User: How does this starting nanobody sit on its target, an excisionase from Streptomyces?

Target: MASTIAQPTLPKLDLVTYKEAKALFAETGHAVSESTMRRWMKEGGRVTVRMAGGVYVSFSDLLVAHGDWVAAAATIP

Starting design: QLQLVESGGGLVQAGGSMRLSCAASRNTAGGTMGWHRQAPGKQRELVAKILGSLISYADSVKGRFTISRDNTKNTVYLQMNSLKVEDTAVYYCAAFDPLTGELYWGQGTQVTVSS

In silico complex, binder last:
């Protein structure tokens, strides 16, 4: 699988903190912890960005991981 | 393809107010929209963004600027109050589509704050 060309800079519009993402995912009915999201990004080798105000991550990456996680939970007997 | 059209810019006295609008050519409710600005000789900076219920602002505009979104009109607004000469810039609407990874820009609208 070919990755996107560049991850040297993520668009600021795509950046969220894990706390922000947690609040957004809770609204979907599929709440997830910050620690679980951190694990997703670490295990997936996804980039995080340190900026003023802390550590930011791509919401696009979190959406993919969250969707996979929800789908996996739905298939467990 | 997403097209963004800004409006509402112009000349205003310091202490005044102005509202910018950005109309999108299609539904953007699932993505992030925001406003950036670029003053002469400076780098373009994020001013405000909105993603669902998440709203954030640059420190320099907190308490003075308000971003809002009307999903029925595919439009995002920036209400700018208590304007300062330092707010003079070209303001750009931007939208990020998390499904395609694409970032879209409008052509910009000039805001000039006179003392």
């Amino acid at each position: 699988m070919a990755s996107t060309i560049a991850q040297p800079t993520l668009p600021k519009l795509d950046l969220v903190t894990y706390k922000e993402a947690k609040a957004l995912f809770a609204e979907t009915g599929h709440a997830v912890s910050e620690s679980t999201m951190r694990r997703w990004m670490k295990e997936g080798g996804r980039v995080t960005v340190r900026m003023a105000g802390g550590v930011y991550v791509s919401f696009s990456d979190l959406l993919v991981a969250h969707g996979d996680w929800v789908a996996a939970a739905a298939t467990i007997p | 393809q997403l097209q963004l059209v800004e409006s509402g810019g112009g000349l205003v006295q310091a202490g005044g107010s102005m509202r910018l609008s950005c109309a999108a050519s299609r539904n953007t409710a699932g993505g992030t929209m925001g406003w950036h600005r670029q003053a002469p000789g400076k780098q373009r900076e994020l001013v405000a963004k909105i993603l669902g219920s998440l709203i954030s602002y640059a420190d320099s505009v907190k308490g003075r600027f308000t971003i809002s979104r009307d999903n029925t009109k595919n439009t995002v607004y920036l209400q700018m109050n208590s304007l300062k000469v330092e707010d003079t810039a070209v303001y750009y609407c931007a939208a990020f589509d998390p499904l395609t990874g694409e970032l879209y820009w409008g052509q910009g609208t000039q805001v000039t704050v006179s003392s």

Expert: It gathers around target Leu13, which binder Thr32, His36, Lys49 and Phe96 all touch. In CDR2, Leu51 and Leu54 lie against target Leu24, and Ser53 hydrogen-bonds to target Glu27. In CDR3, Pro98 rests on target Ser60 and Leu63.

All structures and binding effects here are computed predictions, not experimental findings. Numbering runs sequentially along each chain, with no antibody scheme. Each step is compared with the reference, the best design up to that point.

User: Does G31L+L103E improve complementarity with the target?

Expert: Yes, predicted binding improves, and this becomes the reference. Binder position 31, in CDR1, has no lasting contact as glycine or leucine. In CDR3, Leu103 only grazes target Pro11 and Leu13, whereas Glu103 settles against Pro11. However, binder Thr32 and Lys49 lose hydrogen bonds to the backbone of target Leu13 and Lys12, respectively, and binder Pro98 stops packing against target Ser60. The contacts alone do not clearly explain the gain.

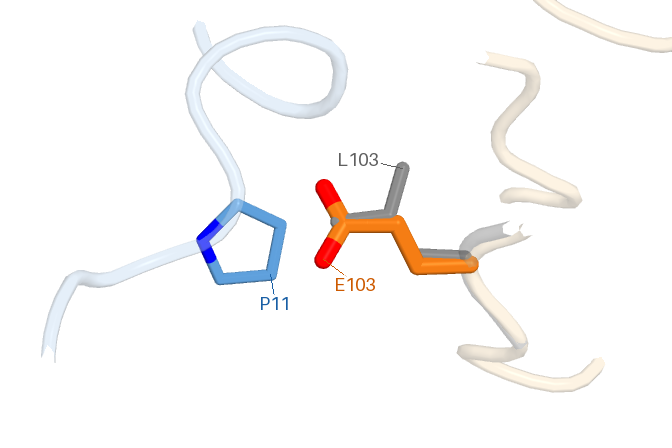
L103E beside target Pro11, with the old side chain gray, the new one orange and target residues blue. The close-ups each come from a single predicted structure, whose polar contacts are dashed; the text counts only contacts that most of the models share.

User: Should I expect L54I+P98L to boost binding?

Expert: No, expect a steep decline. In the reference, binder Leu54 lies against target Glu20 and Leu24, while binder Pro98 meets target Phe59 and Leu63 and hydrogen-bonds through its backbone to Ser60. The variant has no reliable placement. Both edits keep hydrophobic character, so altered shape or loop rigidity may matter, but neither edit can be singled out.

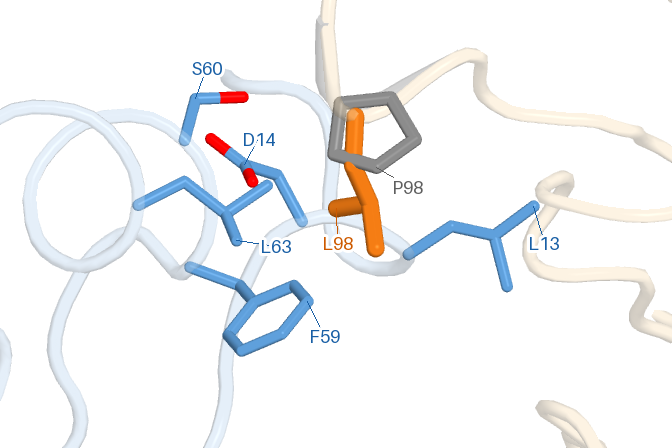
P98L overlaid on the reference pose, near target Phe59, Ser60 and Leu63.

User: If we swap in S56V, does the binder hold on any differently?

Expert: Yes, it is predicted to lose much of its hold. Ser56, in CDR2, only brushes target Glu20, yet with valine the binder cannot be placed with confidence. The edit removes a hydroxyl near an acidic group, but such a faint contact does not explain so large a loss.

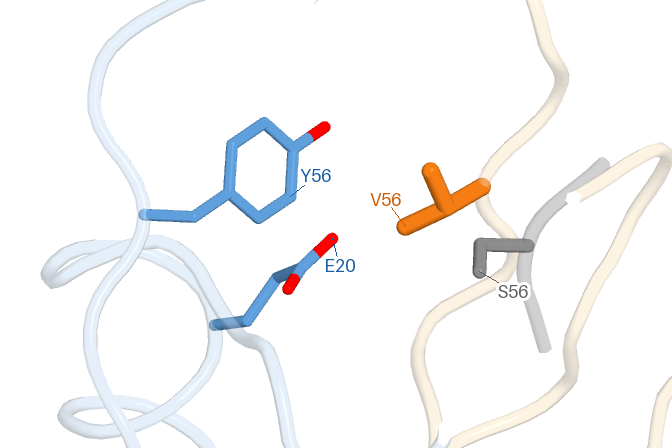
Binder edit S56V, with target Glu20 and Tyr56.

User: Does E103W make the interface fit better?

Expert: No, modelled binding worsens sharply. Binder Glu103 rests against target Pro11, and no dependable pose emerges with tryptophan. Aromatic rings often stack well on proline, but this one may be too bulky for the space.

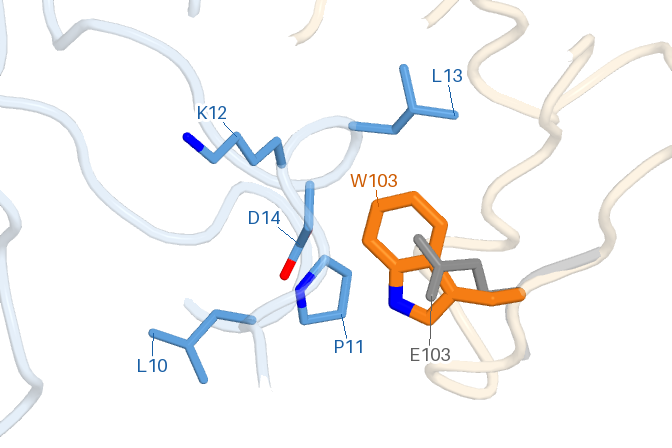
E103W overlaid on the reference pose, beside target Leu10 through Asp14.

User: Is G34A likely to boost binding?

Expert: No, expect a large drop. Gly34, in CDR1, lightly touches target Leu13, and the alanine variant finds no convincing pose. Glycine's lack of a side chain may leave room for that leucine, so that even a methyl group crowds it.

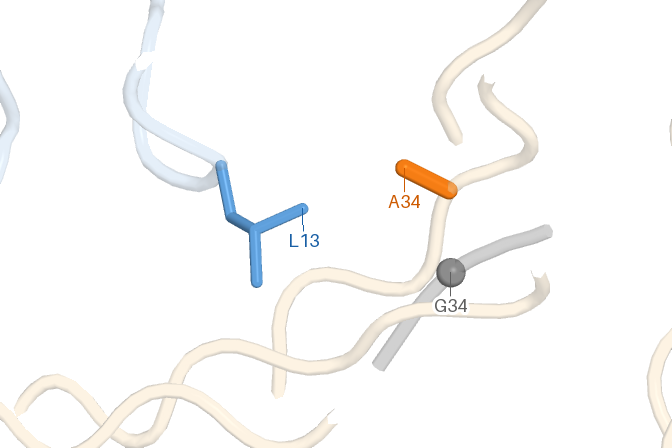
G34A beside target Leu13.

User: With L31G swapped in, does the hold change?

Expert: Not really, the predicted hold is about the same, and the reference keeps Leu31. Neither residue engages the target steadily. Binder Thr32 regains its hydrogen bond to the backbone of target Leu13, and binder Pro98 its packing against target Ser60, without clear benefit. Since this variant differs from the start only by L103E, that edit probably accounts for the first step's gain.

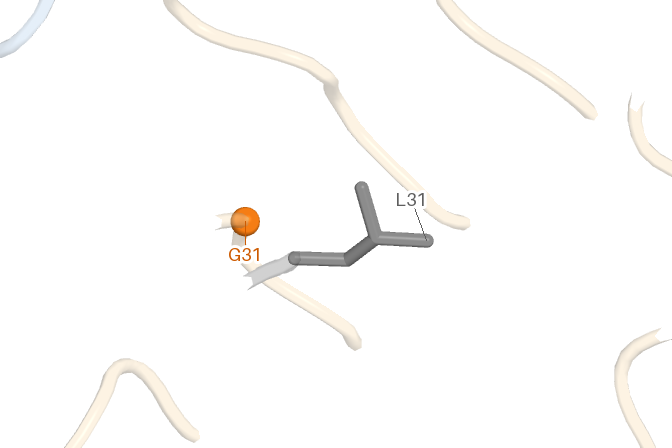
L31G, with no target residue near enough to draw.

User: Does L54Y improve complementarity?

Expert: No, predicted binding worsens. Binder Leu54 touches both target Glu20 and Leu24. Tyr54 keeps Glu20 and adds a hydrogen bond to it, but gives up Leu24. This suggests that the new polar bond does not repay the lost hydrophobic contact.

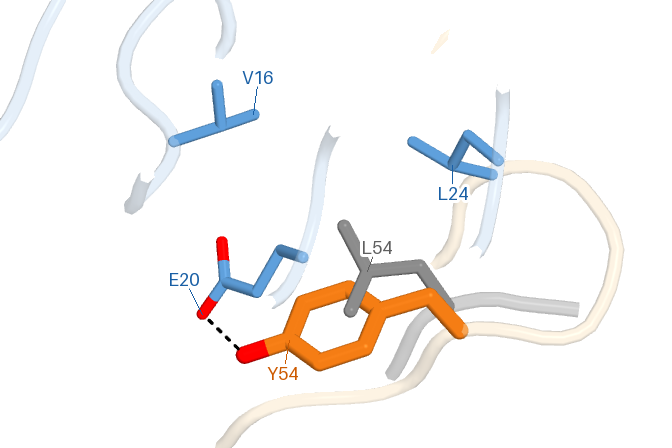
L54Y among target Val16, Glu20 and Leu24.

User: Should I expect a boost from P98D+E103V?

Expert: No, expect a severe decline. Binder Pro98 sits against target Phe59 and Leu63, and binder Glu103 against target Pro11, but the variant has no trustworthy pose. Aspartate would bring a charge to a hydrophobic patch and loosen the loop. That is a plausible cause, though its effect cannot be separated from the valine's.

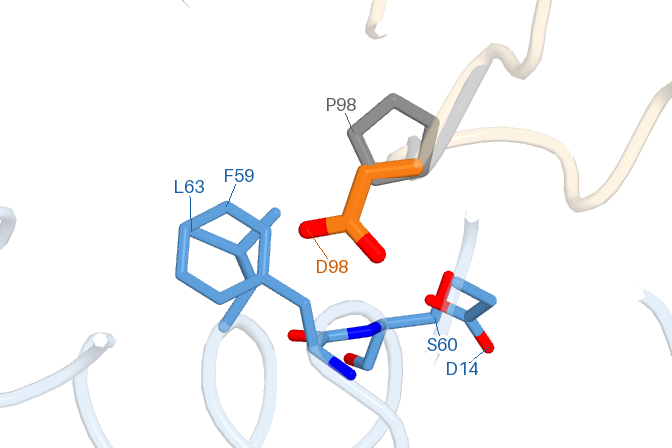
P98D overlaid on the reference pose, near target Asp14, Phe59, Ser60 and Leu63.

User: If we swap in K49I, does the binder grip differently?

Expert: Yes, its computed grip is far weaker. Lys49, in CDR2, lies along target Leu13 and donates a hydrogen bond to the backbone of target Leu15. With isoleucine, the placement becomes uncertain. Lysine offers a long hydrocarbon stem with a polar tip, and the shorter, branched isoleucine probably cannot fill both roles.

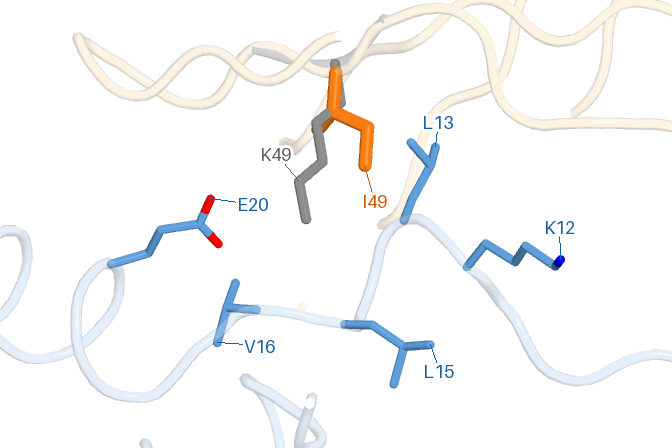
K49I overlaid on the reference pose, near target Lys12, Leu13 and Leu15.

User: Does T32R+G34A+S53R improve the match to the target?

Expert: No, predicted binding is much worse. Binder Thr32 and Gly34 border target Leu13, and binder Ser53 hydrogen-bonds to target Glu27, while the variant yields no reliable arrangement. G34A is already very damaging alone, so this step says little about either arginine.

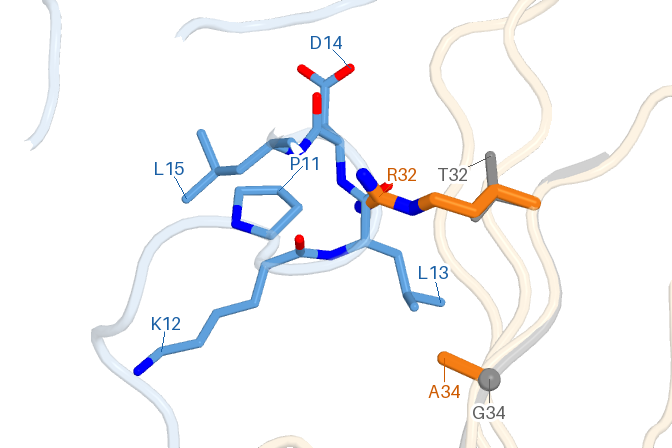
T32R and G34A overlaid on the reference pose, beside target Pro11 through Leu15.

User: Would S53A+L54D boost binding?

Expert: No, a large decline is expected. No credible pose is found. Alanine lacks the hydroxyl that binder Ser53 offers target Glu27, and aspartate would replace binder Leu54 with a negative charge beside target Glu20 and the hydrophobic Leu24. Either change could contribute.

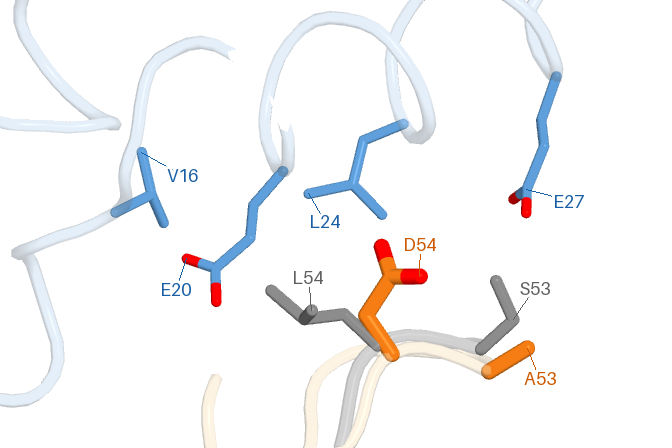
S53A and L54D overlaid on the reference pose, near target Glu20, Leu24 and Glu27.

User: Does swapping in F96E alter the hold?

Expert: Yes, the modelled hold falls greatly. Phe96, in CDR3, spans target Pro11, Leu13 and Asp14, and the glutamate variant cannot be positioned reliably. Losing a broad nonpolar face and bringing a negative charge toward Asp14 are both likely penalties.

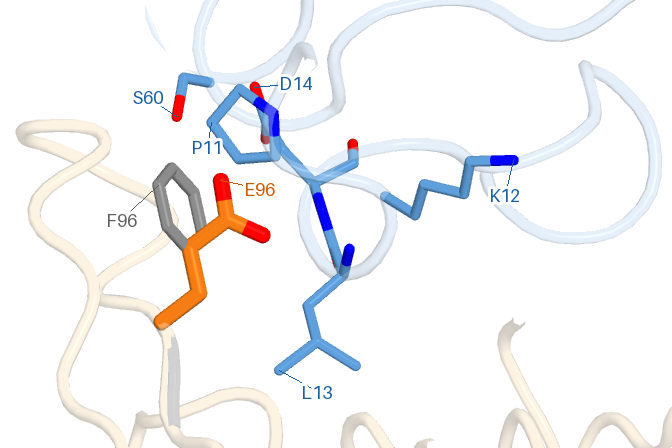
F96E overlaid on the reference pose, near target Pro11, Leu13 and Asp14.

User: Does F96V improve complementarity there?

Expert: No, predicted binding worsens. Binder Val96 retains target Leu13 and Asp14 but loses the ring's contact with Pro11. A small hydrophobic residue seems better tolerated than glutamate, yet too short to cover the whole patch.

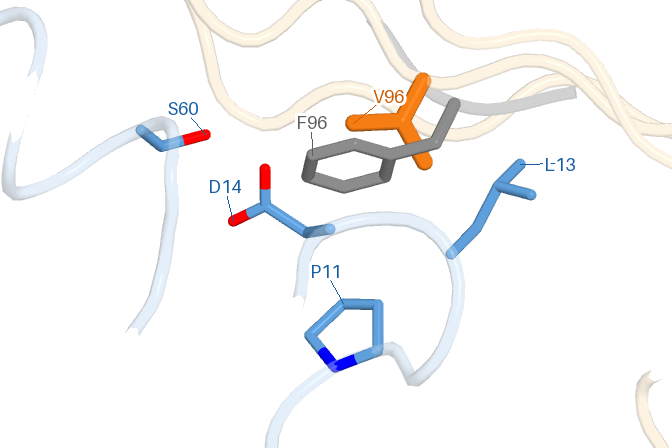
F96V with target Pro11, Leu13, Asp14 and Ser60.

User: Should I expect G101R to boost binding?

Expert: Yes, a large boost is predicted, and Arg101 joins the reference. Gly101, in CDR3, makes no persistent contact. Arginine reaches out to lie against target Ser60 and form a salt bridge with target Asp61. Its length and positive charge probably extend the interface onto this acidic site.

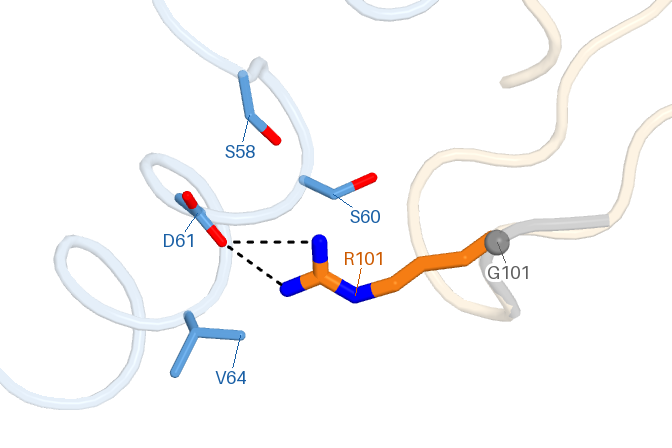
G101R with target Ser58, Ser60, Asp61 and Val64.

User: If we swap in G52L+S56V+E103L, does the binder hold on differently?

Expert: Yes, it is predicted to hold on better, and all three edits enter the reference. In CDR2, Gly52 has no stable contact, whereas Leu52 lies against target Leu24 and Glu27. Binder Val56 skims target Glu20, where Ser56 has no steady contact in the preceding reference. Binder Leu103 touches target Pro11 as glutamate does, and binder Lys49 recovers its hydrogen bond to the backbone of target Lys12.

The added Leu52 packing is a plausible explanation, but no variant isolates it. S56V is harmful alone earlier, and E103L undoes an apparently useful edit, so their effects may depend on the surrounding sequence.

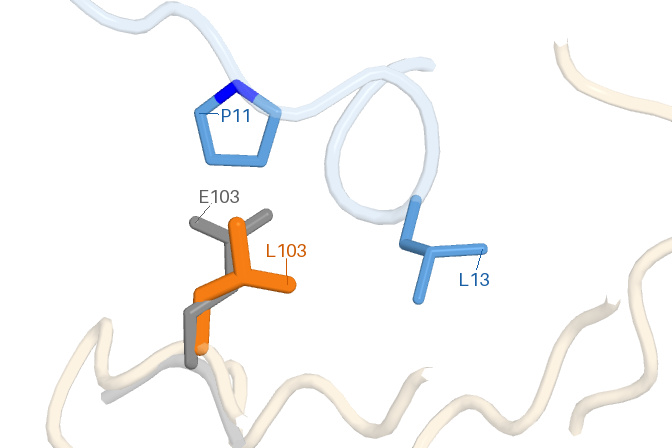
E103L beside target Pro11 and Leu13.

User: Does F96H give a better fit?

Expert: No, predicted binding is essentially unchanged, so Phe96 stays. Binder His96 covers the same target residues, Pro11, Leu13 and Asp14. A flat ring appears sufficient here even when it is smaller and more polar.

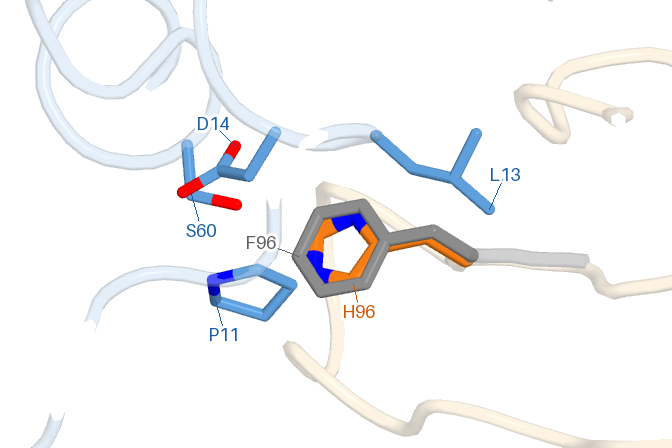
F96H with target Pro11, Leu13, Asp14 and Ser60.

User: Can I expect V56N to strengthen binding?

Expert: No, expect little change, and Val56 stays. Binder Asn56 turns a glancing contact with target Glu20 into a hydrogen bond, and binder Leu99 gains contact with target Leu63. The new bond may merely replace those that both polar groups would make with water.

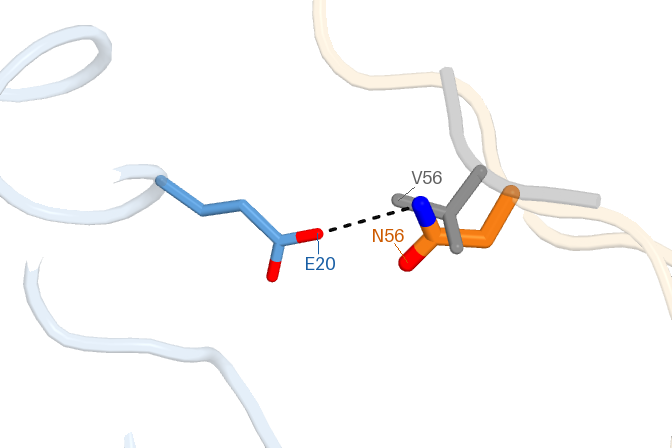
V56N beside target Glu20.

User: With V56T+F96Y swapped in, is the hold any different?

Expert: Not really, the computed hold is much as before, and neither edit is kept. Binder Thr56 grazes target Glu20 as valine does. Binder Tyr96 preserves the ring contacts with target Pro11, Leu13 and Asp14 and adds a hydrogen bond to Ser60. This fits the idea that the ring matters more than an added hydroxyl.

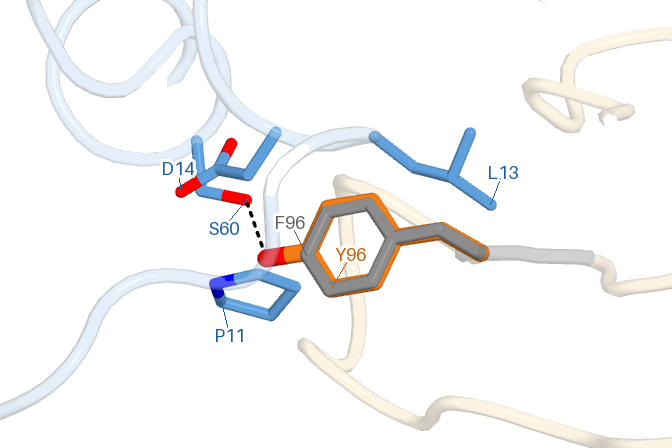
F96Y with target Pro11, Leu13, Asp14 and Ser60.

User: Does F96V improve complementarity in the current reference?

Expert: No, predicted binding worsens again. Binder Val96 keeps target Leu13 and Asp14 but misses Pro11, and binder Leu103 now loses that proline too. The ring may both cover Pro11 and help position the neighbouring side chain.

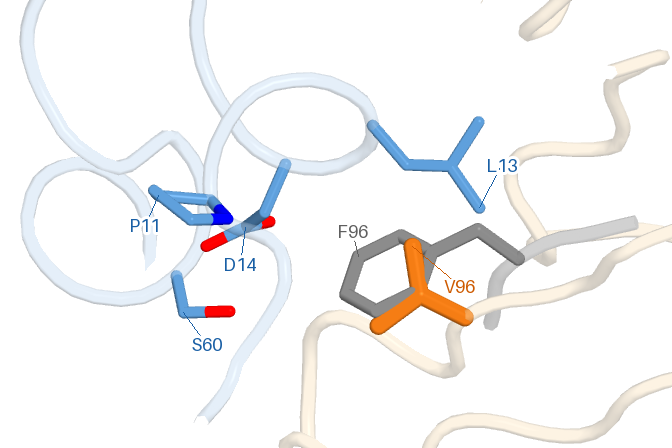
F96V in the current reference, with target Pro11, Leu13, Asp14 and Ser60.

User: Which design comes out best overall?

Expert: The reference formed by G52L+S56V+E103L does. Relative to the start it carries G31L+G52L+S56V+G101R, with position 103 back at leucine. Its predicted binding is far better than the start's, and its interface is modelled with confidence.

Final design: QLQLVESGGGLVQAGGSMRLSCAASRNTAGLTMGWHRQAPGKQRELVAKILLSLIVYADSVKGRFTISRDNTKNTVYLQMNSLKVEDTAVYYCAAFDPLTRELYWGQGTQVTVSS

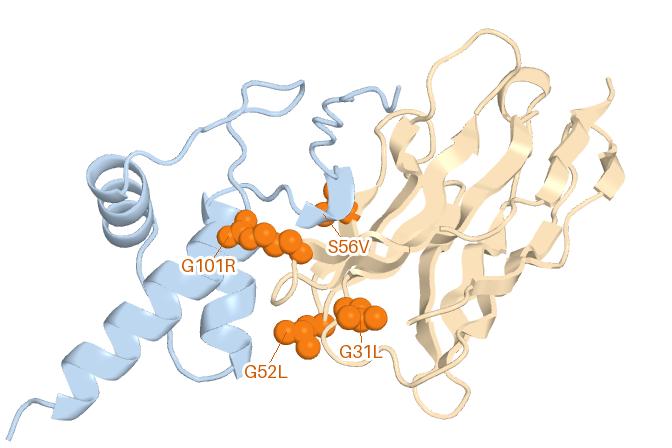
The whole final complex, with the target pale blue, the binder pale orange and side chains that differ from the start as orange spheres.

User: What does this target want from a binder?

Expert: The predictions favor a close fit around target Leu13, supplied by binder Thr32, His36, Lys49 and Phe96, with Gly34 apparently leaving room. Lys49 also bonds to the target backbone. Binder position 96 does best with a ring that reaches target Pro11, whether phenylalanine, histidine or tyrosine.

Around target Leu24, the favored design has leucines at binder positions 51, 52 and 54, with binder Ser53 bonding to target Glu27. Binder Pro98 covers target Phe59 and Leu63. Binder Arg101, paired with target Asp61, gives the clearest predicted gain from a single edit, despite lying near the like-charged target Arg46.

The predictions argue against alanine at binder position 34, isoleucine at 49, tyrosine at 54, valine or glutamate at 96, and tryptophan at 103. Replacing binder Pro98 or Ser53 looks risky, though that evidence comes only from combined edits. Binder position 31 accepts glycine or leucine, and in the final background position 56 accepts valine, asparagine or threonine. Extra hydrogen bonds to target Glu20 or Ser60 bring no clear predicted benefit, so preserving the packing comes first.